# Fitting a minibinder to a Vibrio HicB antitoxin

How can one small protein complement a surface that mixes charge, nonpolar side chains and exposed backbone? The site on this Vibrio HicB family antitoxin, part of a type II toxin-antitoxin system, poses that problem. It comprises a short strand, neighboring loops and a helix on which glutamates alternate with methionine, threonine and valine.

Target sequence: MKIRFPIAIERGNANEVWGVVVPELVGCYSAGDSYDDALVMAKEAIETMCEVLNEEGKDIPEPSRIDDHIDGPDWSGWLWAYVEIET

Starting minibinder: MKYMKKLLKKLKGKNYKGDNFSLVARDEKGRFLQINVDGRSVVIFLDMNEEEVENTLRLIKHLLRKVKKPEEKKIVEDIIEELEEELEELEEQ

Here is the predicted structure of the unmutated complex.
């Protein structure tokens, strides 16, 4: 089954990584050296969290939409994308 | 978080890379640690709140089961122990 999660990406530069937060998954953080690397790292972090939830017998949260978050006060200037995982 | 700070400082000079396991200090100031095992990853910050520590511990314990080399297991176990101490301190506040 394929599920996609919205992710918020804080733009990096030569001295700062591209940080990733997954609004629906508290504690599911990742970082990359570029936008593309951040997407790869976010996928791995989400897969880790989903594996833990499955082992605990808990449901994986239903994915939200970028629209549900993008106008929130915490995300000014952040980039948004969807990351798809296979469960 | 004395152990985590010592580890991050050491890794800033050279990240640890094994066959299916790596420890990466990310950020030029070494403020967080990334643990990678078999295509799975967890990020640990020095300034996490209680819920973040709880969830991070669940993730790291899951990763520990995938670590094969005893010396790498010991590093992860030491990280877990320090996070458990941090959680206990946060719960007392």
């Amino acid at each position: 089954m394929k599920i996609r999660f919205p992710i918020a990406i804080e733009r990096g530069n030569a001295n700062e990584v591209w940080g990733v937060v997954v609004p629906e998954l508290v504690g599911c953080y990742s970082a990359g050296d570029s936008y593309d690397d951040a997407l790869v790292m976010a996928k791995e972090a989400i897969e880790t969290m989903c594996e833990v939830l499955n082992e605990e017998g808990k449901d994986i949260p239903e994915p939200s939409r970028i629209d549900d978050h993008i106008d929130g006060p915490d995300w000014s200037g952040w980039l948004w994308a969807y990351v798809e995982i296979e469960t | 978080m004395k152990y985590m700070k010592k580890l991050l400082k050491k890794l800033k000079g050279k990240n640890y890379k094994g066959d299916n396991f790596s420890l990466v200090a990310r950020d030029e100031k070494g403020r967080f640690l990334q643990i990678n095992v078999d295509g799975r990853s967890v990020v640990i910050f020095l300034d996490m709140n209680e819920e973040e520590v709880e969830n991070t511990l669940r993730l790291i314990k899951h990763l520990l089961r995938k670590v094969k080399k005893p010396e790498e297991k010991k590093i992860v176990e030491d990280i877990i122990e320090e996070l458990e101490e941090e959680l206990e301190e946060l719960e007392e506040q």

Every structure and outcome here is a computed view of the interface, with no laboratory measurement behind it. Each mutant is made from the best design so far and compared with it. Substitutions are always in the binder.

## Around the target's acidic helix

Against the target, E91K is predicted to make for an essentially unchanged binder. This position in the binder's third helix has no persistent target contact as either glutamate or lysine, which probably explains why the charge reversal matters so little. It is not kept.

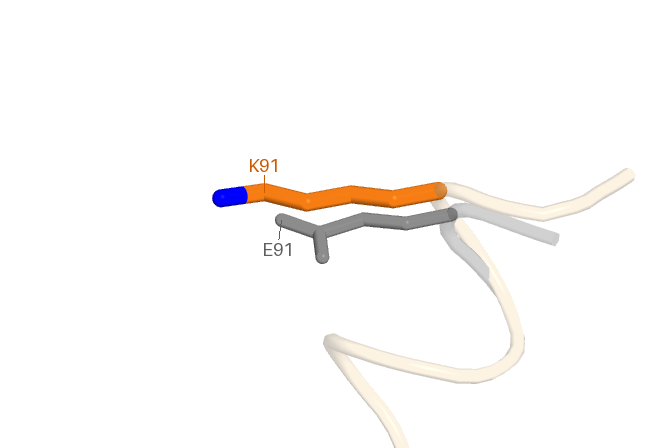
E91K, with no target residue near enough to draw; in the close-ups, old side chains are gray, new ones orange and target residues blue. In every panel, a dashed line is a polar contact in that particular model; the description keeps to bonds found in a majority of the models.

The R40N mutant is classed as affinity-reducing in the prediction. R40, on the binder's third strand, lies against the target's E47, T48 and E51 and forms salt bridges with the glutamates. Asparagine is short and neutral, and with it no reliable binding arrangement emerges. Arginine stays.

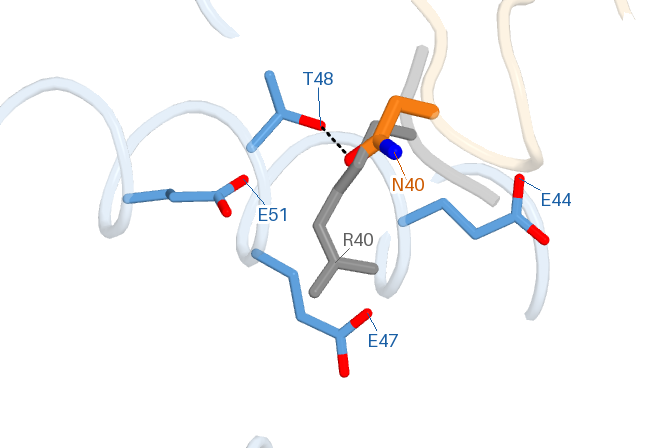
R40N beside target residues E44, E47, T48 and E51.

The predicted effect of L59Q on binding is favorable. Leucine, in the binder's second helix, packs against the target's T48, M49 and V52. Glutamine still rests on T48 and M49 and adds a hydrogen bond to the backbone of target G27, a plausible source of the gain. Elsewhere, binder R26 bonds to the target's A31 backbone, while binder N55 and R58 settle against target M49 and V52, respectively. This mutant becomes the best design so far.

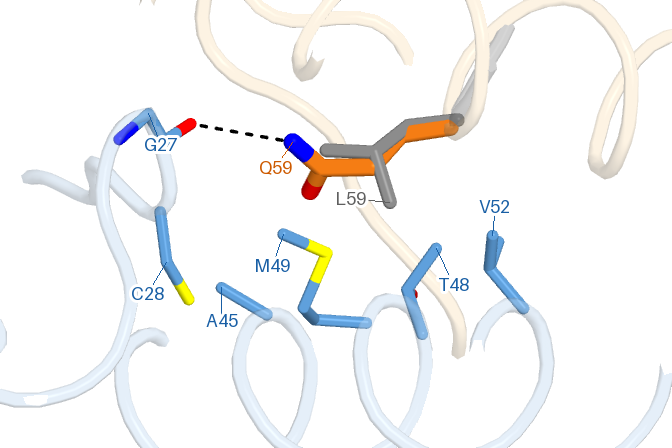
L59Q among target residues G27, C28, A45, T48, M49 and V52.

For R40A with H62K, the computed binding verdict is much worsened. Alanine gives up the salt bridges of R40, while lysine replaces a second-helix histidine that hydrogen-bonds to target E51 and E55 and packs against E51 and V52. The complex cannot be modelled with confidence, and the loss cannot be divided between the substitutions. Neither is kept.

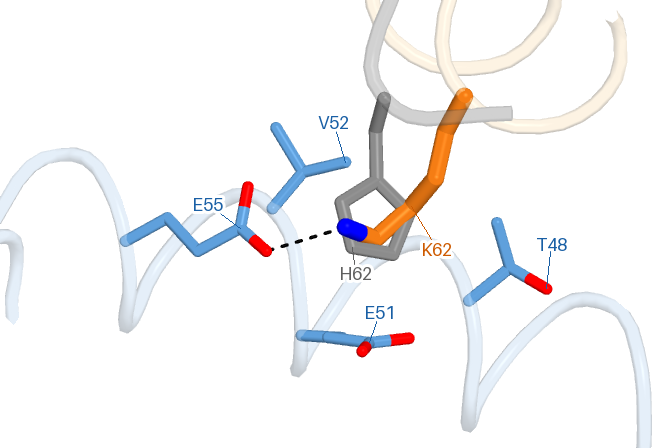
H62K with target residues T48, E51, V52 and E55.

Next to the best design so far, the R58Y mutant is predicted to bind far worse. Binder R58, in the second helix, lies on target V52 and pairs with E56, although it also sits near the like charge of target K58. Tyrosine leaves the binder's placement uncertain, suggesting that a neutral ring is a poor replacement for this flexible, charged chain. It is discarded.

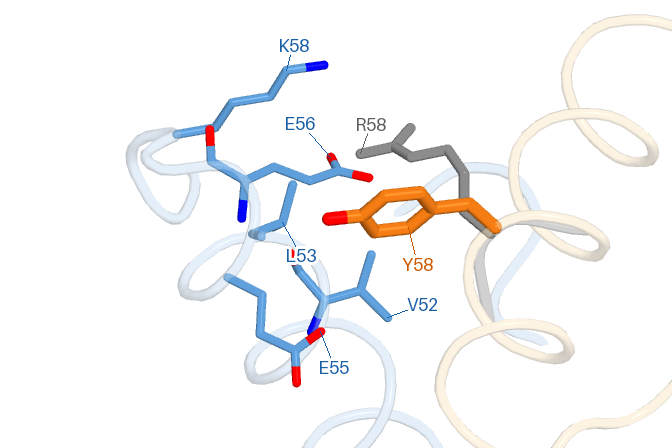
R58Y laid onto the earlier design's pose, near target V52, L53, E55, E56 and K58.

## The binder's loop and third strand

The computed call for R26F with E51I is that binding is about flat. In a binder loop, phenylalanine keeps the arginine's packing on target V17 but loses its hydrogen bond to the A31 backbone and its salt bridge with D33. In the second helix, isoleucine only grazes target V26, on which the glutamate rested. These contacts may be dispensable, or the substitutions may offset each other. The pair is not adopted.

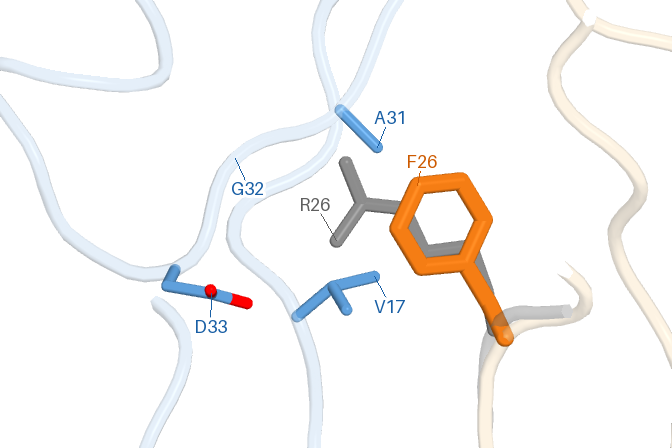
R26F beside target residues V17, A31, G32 and D33.

R40N, now tried with Q59 present, is predicted to make for a worse binder. This time the asparagine has a defined place, packing on target T48 and hydrogen-bonding to T48 and E51. The salt bridges are gone, however, as are the bond from binder R26 to target A31 and the packing of binder L63 on T48. Neutral hydrogen bonds apparently cannot replace arginine's interactions, so R40 remains.

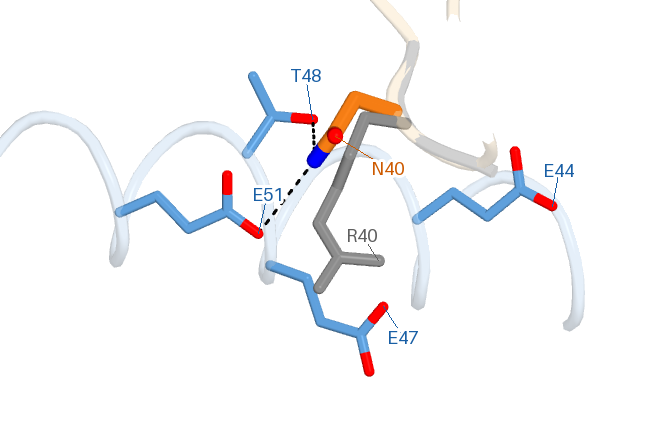
R40N in the Q59 background, with target E44, E47, T48 and E51.

The R40K mutant is also classed as affinity-reducing by the computation. Lysine packs on target E47 and E51 but pairs only with E51 and no longer rests on T48. Binder R26 loses its hold on target V17 and A31, and binder R58 its packing on V52. Positive charge alone seems insufficient, perhaps because arginine's broad guanidinium group bridges carboxylates more readily. Lysine is rejected.

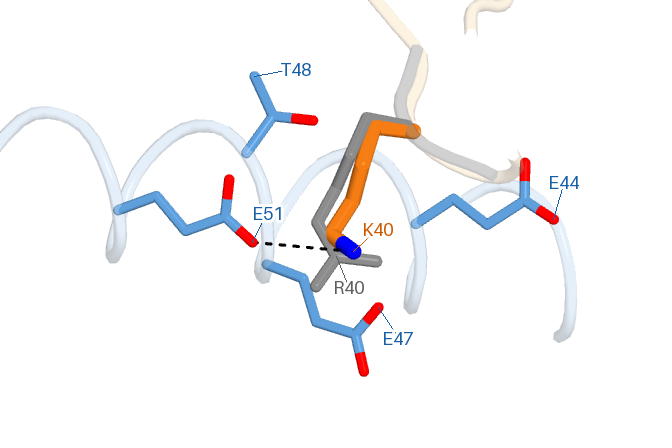
R40K facing target residues E44, E47, T48 and E51.

The predicted effect of S41P on binding is strongly favorable. This third-strand serine makes a backbone hydrogen bond to target T48, whereas proline nestles against target S30, M41, E44 and A45. Its compact ring probably fills the space between the target's strand and helix, and may stiffen the binder's backbone. Neighboring R40 trades its packing on target E47 and E51 for packing and a salt bridge with E44 and a hydrogen bond to T48. Although binder R26 loses its bond to target A31, this mutant becomes the best design so far.

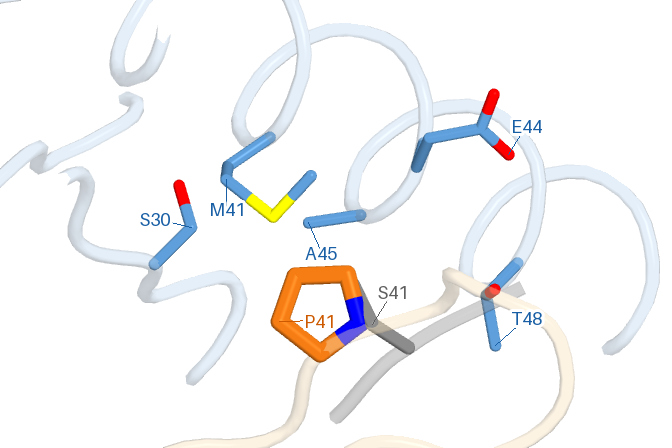
S41P among target residues S30, M41, E44, A45 and T48.

## The binder's second helix and a nearby loop

The computed binding verdict for Q59T is worsened. Threonine loses glutamine's hydrogen bond to the target's G27 backbone and only brushes T48, M49 and V52. Binder E52 gains packing on G27, but binder N55 loses it on M49. Since leucine also fares worse than glutamine, the position seems to need both reach and a polar tip. Q59 stays.

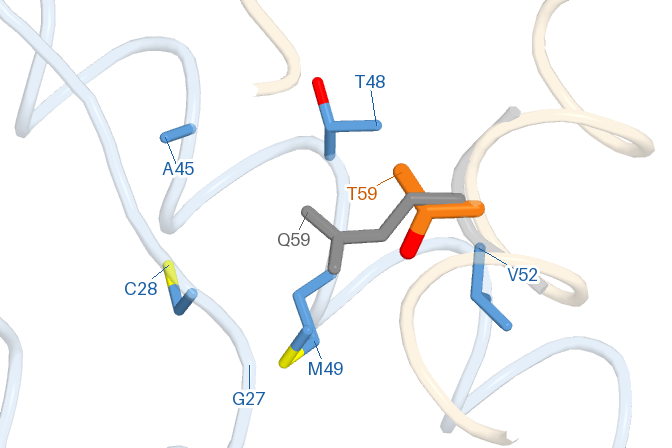
Q59T with target residues G27, C28, A45, T48, M49 and V52.

Compared with the best design so far, the T56V mutant is expected to bind about equally well. Threonine in the second helix scarcely meets target G27, while the similarly shaped valine packs against it. The added contact brings no clear benefit and is not carried forward.

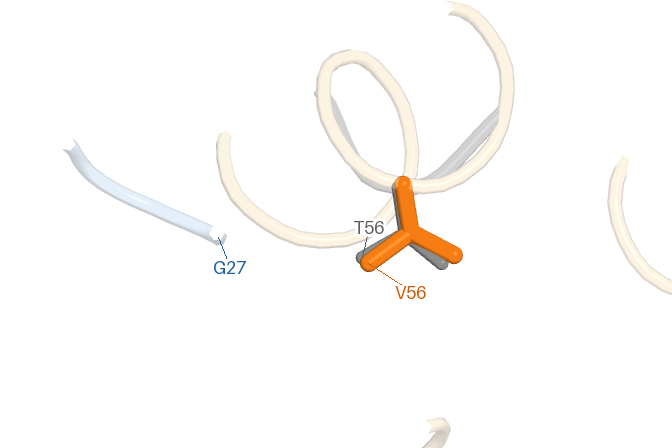
T56V next to target residue G27.

For R58Q with L63I, the computed call is that binding is down. Glutamine loses the salt bridge with target E56 and hardly reaches V52. Farther along the helix, isoleucine makes only a glancing contact with target T48, where leucine packed. Binder R26 also slips off target V17. Either substitution could be responsible, and both are dropped.

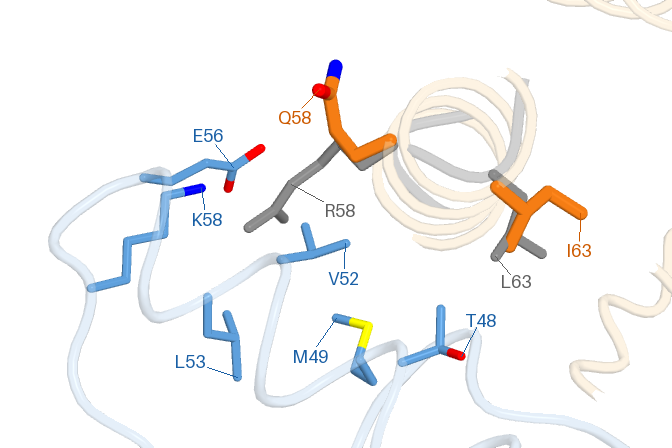
R58Q and L63I with target T48, M49, V52, L53, E56 and K58.

G39H is predicted to make for a binder of about the same strength. Glycine and histidine alike only skim target M41 and E44 from this loop, so the larger side chain seems to find nothing useful to hold. Glycine is retained.

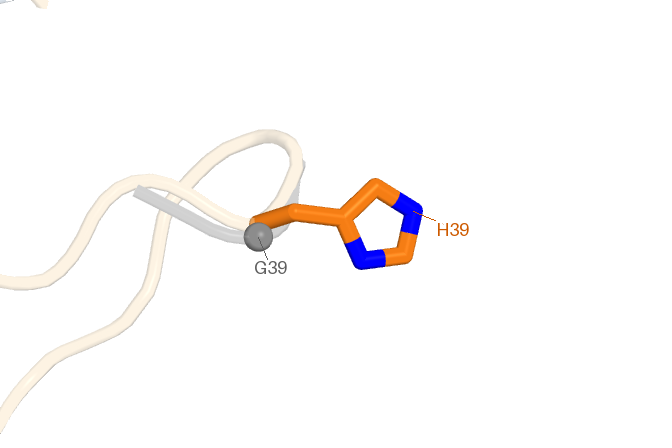
G39H, with no target residue close enough to be drawn.

## Along the target's strand and loops

The V42W mutant is classed as strongly affinity-reducing in the prediction. Valine, on the binder's third strand, has only marginal contact with target Y29, yet tryptophan yields no dependable model of the complex. Its bulk may crowd the interface or disturb the binder's own packing. Valine stays.

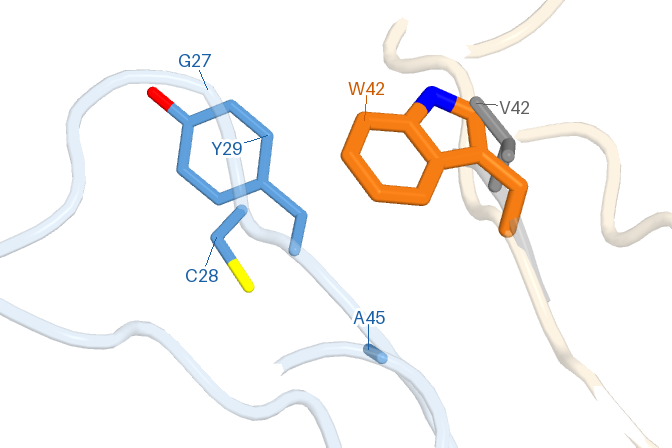
V42W near target residues G27, C28, Y29 and A45.

The predicted effect of V43Y on binding is severely detrimental. Like the valine on this strand, tyrosine packs against target Y29 and S30, and it adds packing and a backbone hydrogen bond at A31. Binder P41 also gains a backbone bond to target T48. However, binder R40 swings back against target E47 and E51, abandoning its contacts with E44 and its bond to T48. The large ring may shift the strand, so that local gains come at a greater cost nearby. It is not kept.

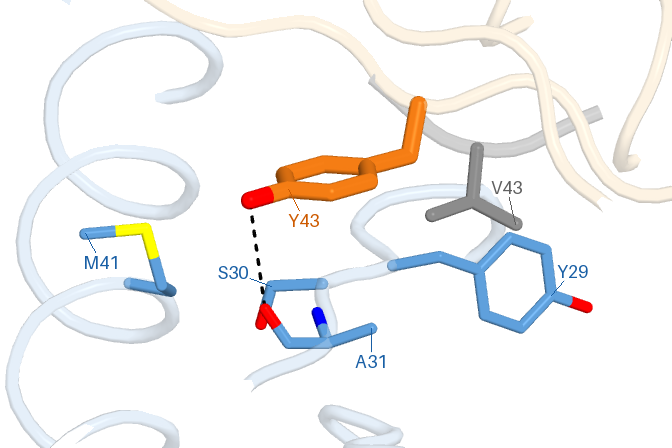
V43Y beside target residues Y29, S30, A31 and M41.

For E52K, the computed binding verdict is worsened. Both side chains, projecting from the second helix, pack on target Y29 and hydrogen-bond to it. Binder R26 loses its packing on target V17, but the contacts offer no clear explanation for the decline. Glutamate remains.

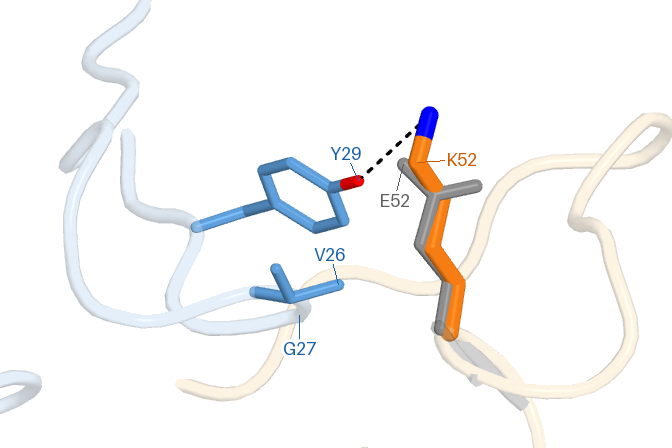
E52K with target residues V26, G27 and Y29.

Next to the best design so far, the mutant with L8I and R26L is predicted to bind better. Position 8, in the first helix, has no lasting target contact before or after. At position 26, leucine gives up the salt bridge with target D33 but packs on A31 as well as V17. A better fit to this nonpolar patch is the likelier explanation, although neither substitution is tested alone. Both are carried forward.

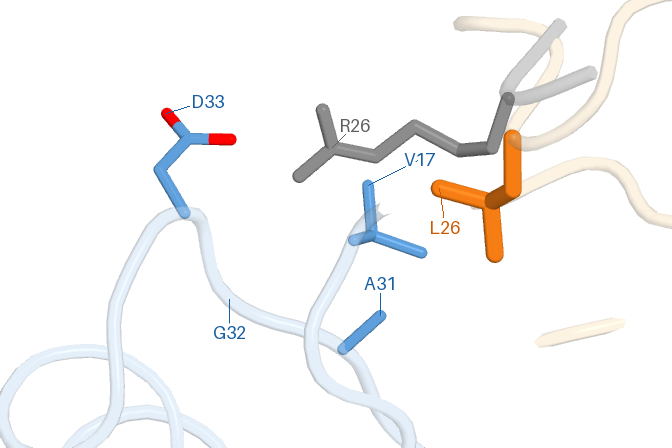
R26L beside target residues V17, A31, G32 and D33.

The computed call for N55R is that binding is sharply down. Asparagine, in the second helix, hydrogen-bonds to the target's V26 backbone and packs against M49. With arginine, no trustworthy arrangement is found, perhaps because the long, charged chain cannot fit so close to the target's loop. Asparagine is retained.

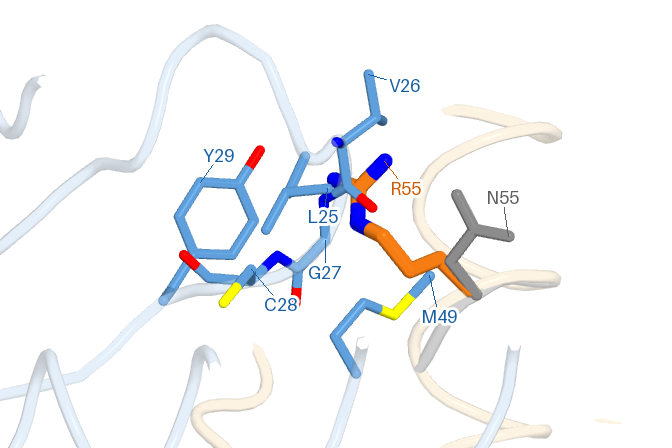
N55R laid onto the earlier design's pose, near target L25, V26, G27, C28, Y29 and M49.

## The assembled interface

The best design overall carries L8I, R26L, S41P and L59Q. It is predicted to bind far better than the starting design, and its interface is modelled with confidence.

Final minibinder: MKYMKKLIKKLKGKNYKGDNFSLVALDEKGRFLQINVDGRPVVIFLDMNEEEVENTLRQIKHLLRKVKKPEEKKIVEDIIEELEEELEELEEQ

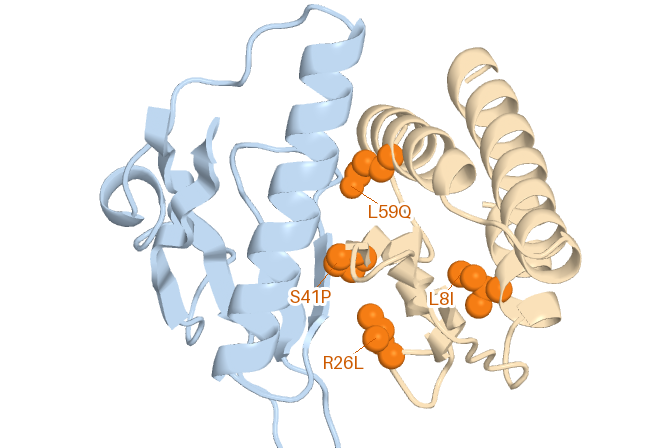
The final complex, with the target pale blue, the binder pale orange and the side chains that differ from the start as orange spheres.

## What this target wants from a binder

At the target's helix, the predictions favor arginine at binder position 40, pairing with target E44 and E51, and a compact proline at 41, wedged between helix and strand. Binder R58, H62 and R65 meet target E51, E55 and E56 farther along, while binder L63 covers T48, although of these only R58 is varied alone.

At the target's loop, they favor neutral amides of suitable length: binder N55 and Q59 bond to the backbone of target V26 and G27 while packing on the adjoining helix. Around the target's strand, they favor valine at binder 43, glutamate at 52 and probably leucine at 26, with binder F45 resting on target Y29 and binder Q34 bonding to the A31 backbone.

The predictions argue against large aromatic rings at binder 42, 43 and 58, asparagine or lysine at 40, threonine at 59, lysine at 52 and arginine at 55. The changes tried at 39, 56 and 91 make little predicted difference. Throughout, an added contact is best judged together with what happens to its neighbors.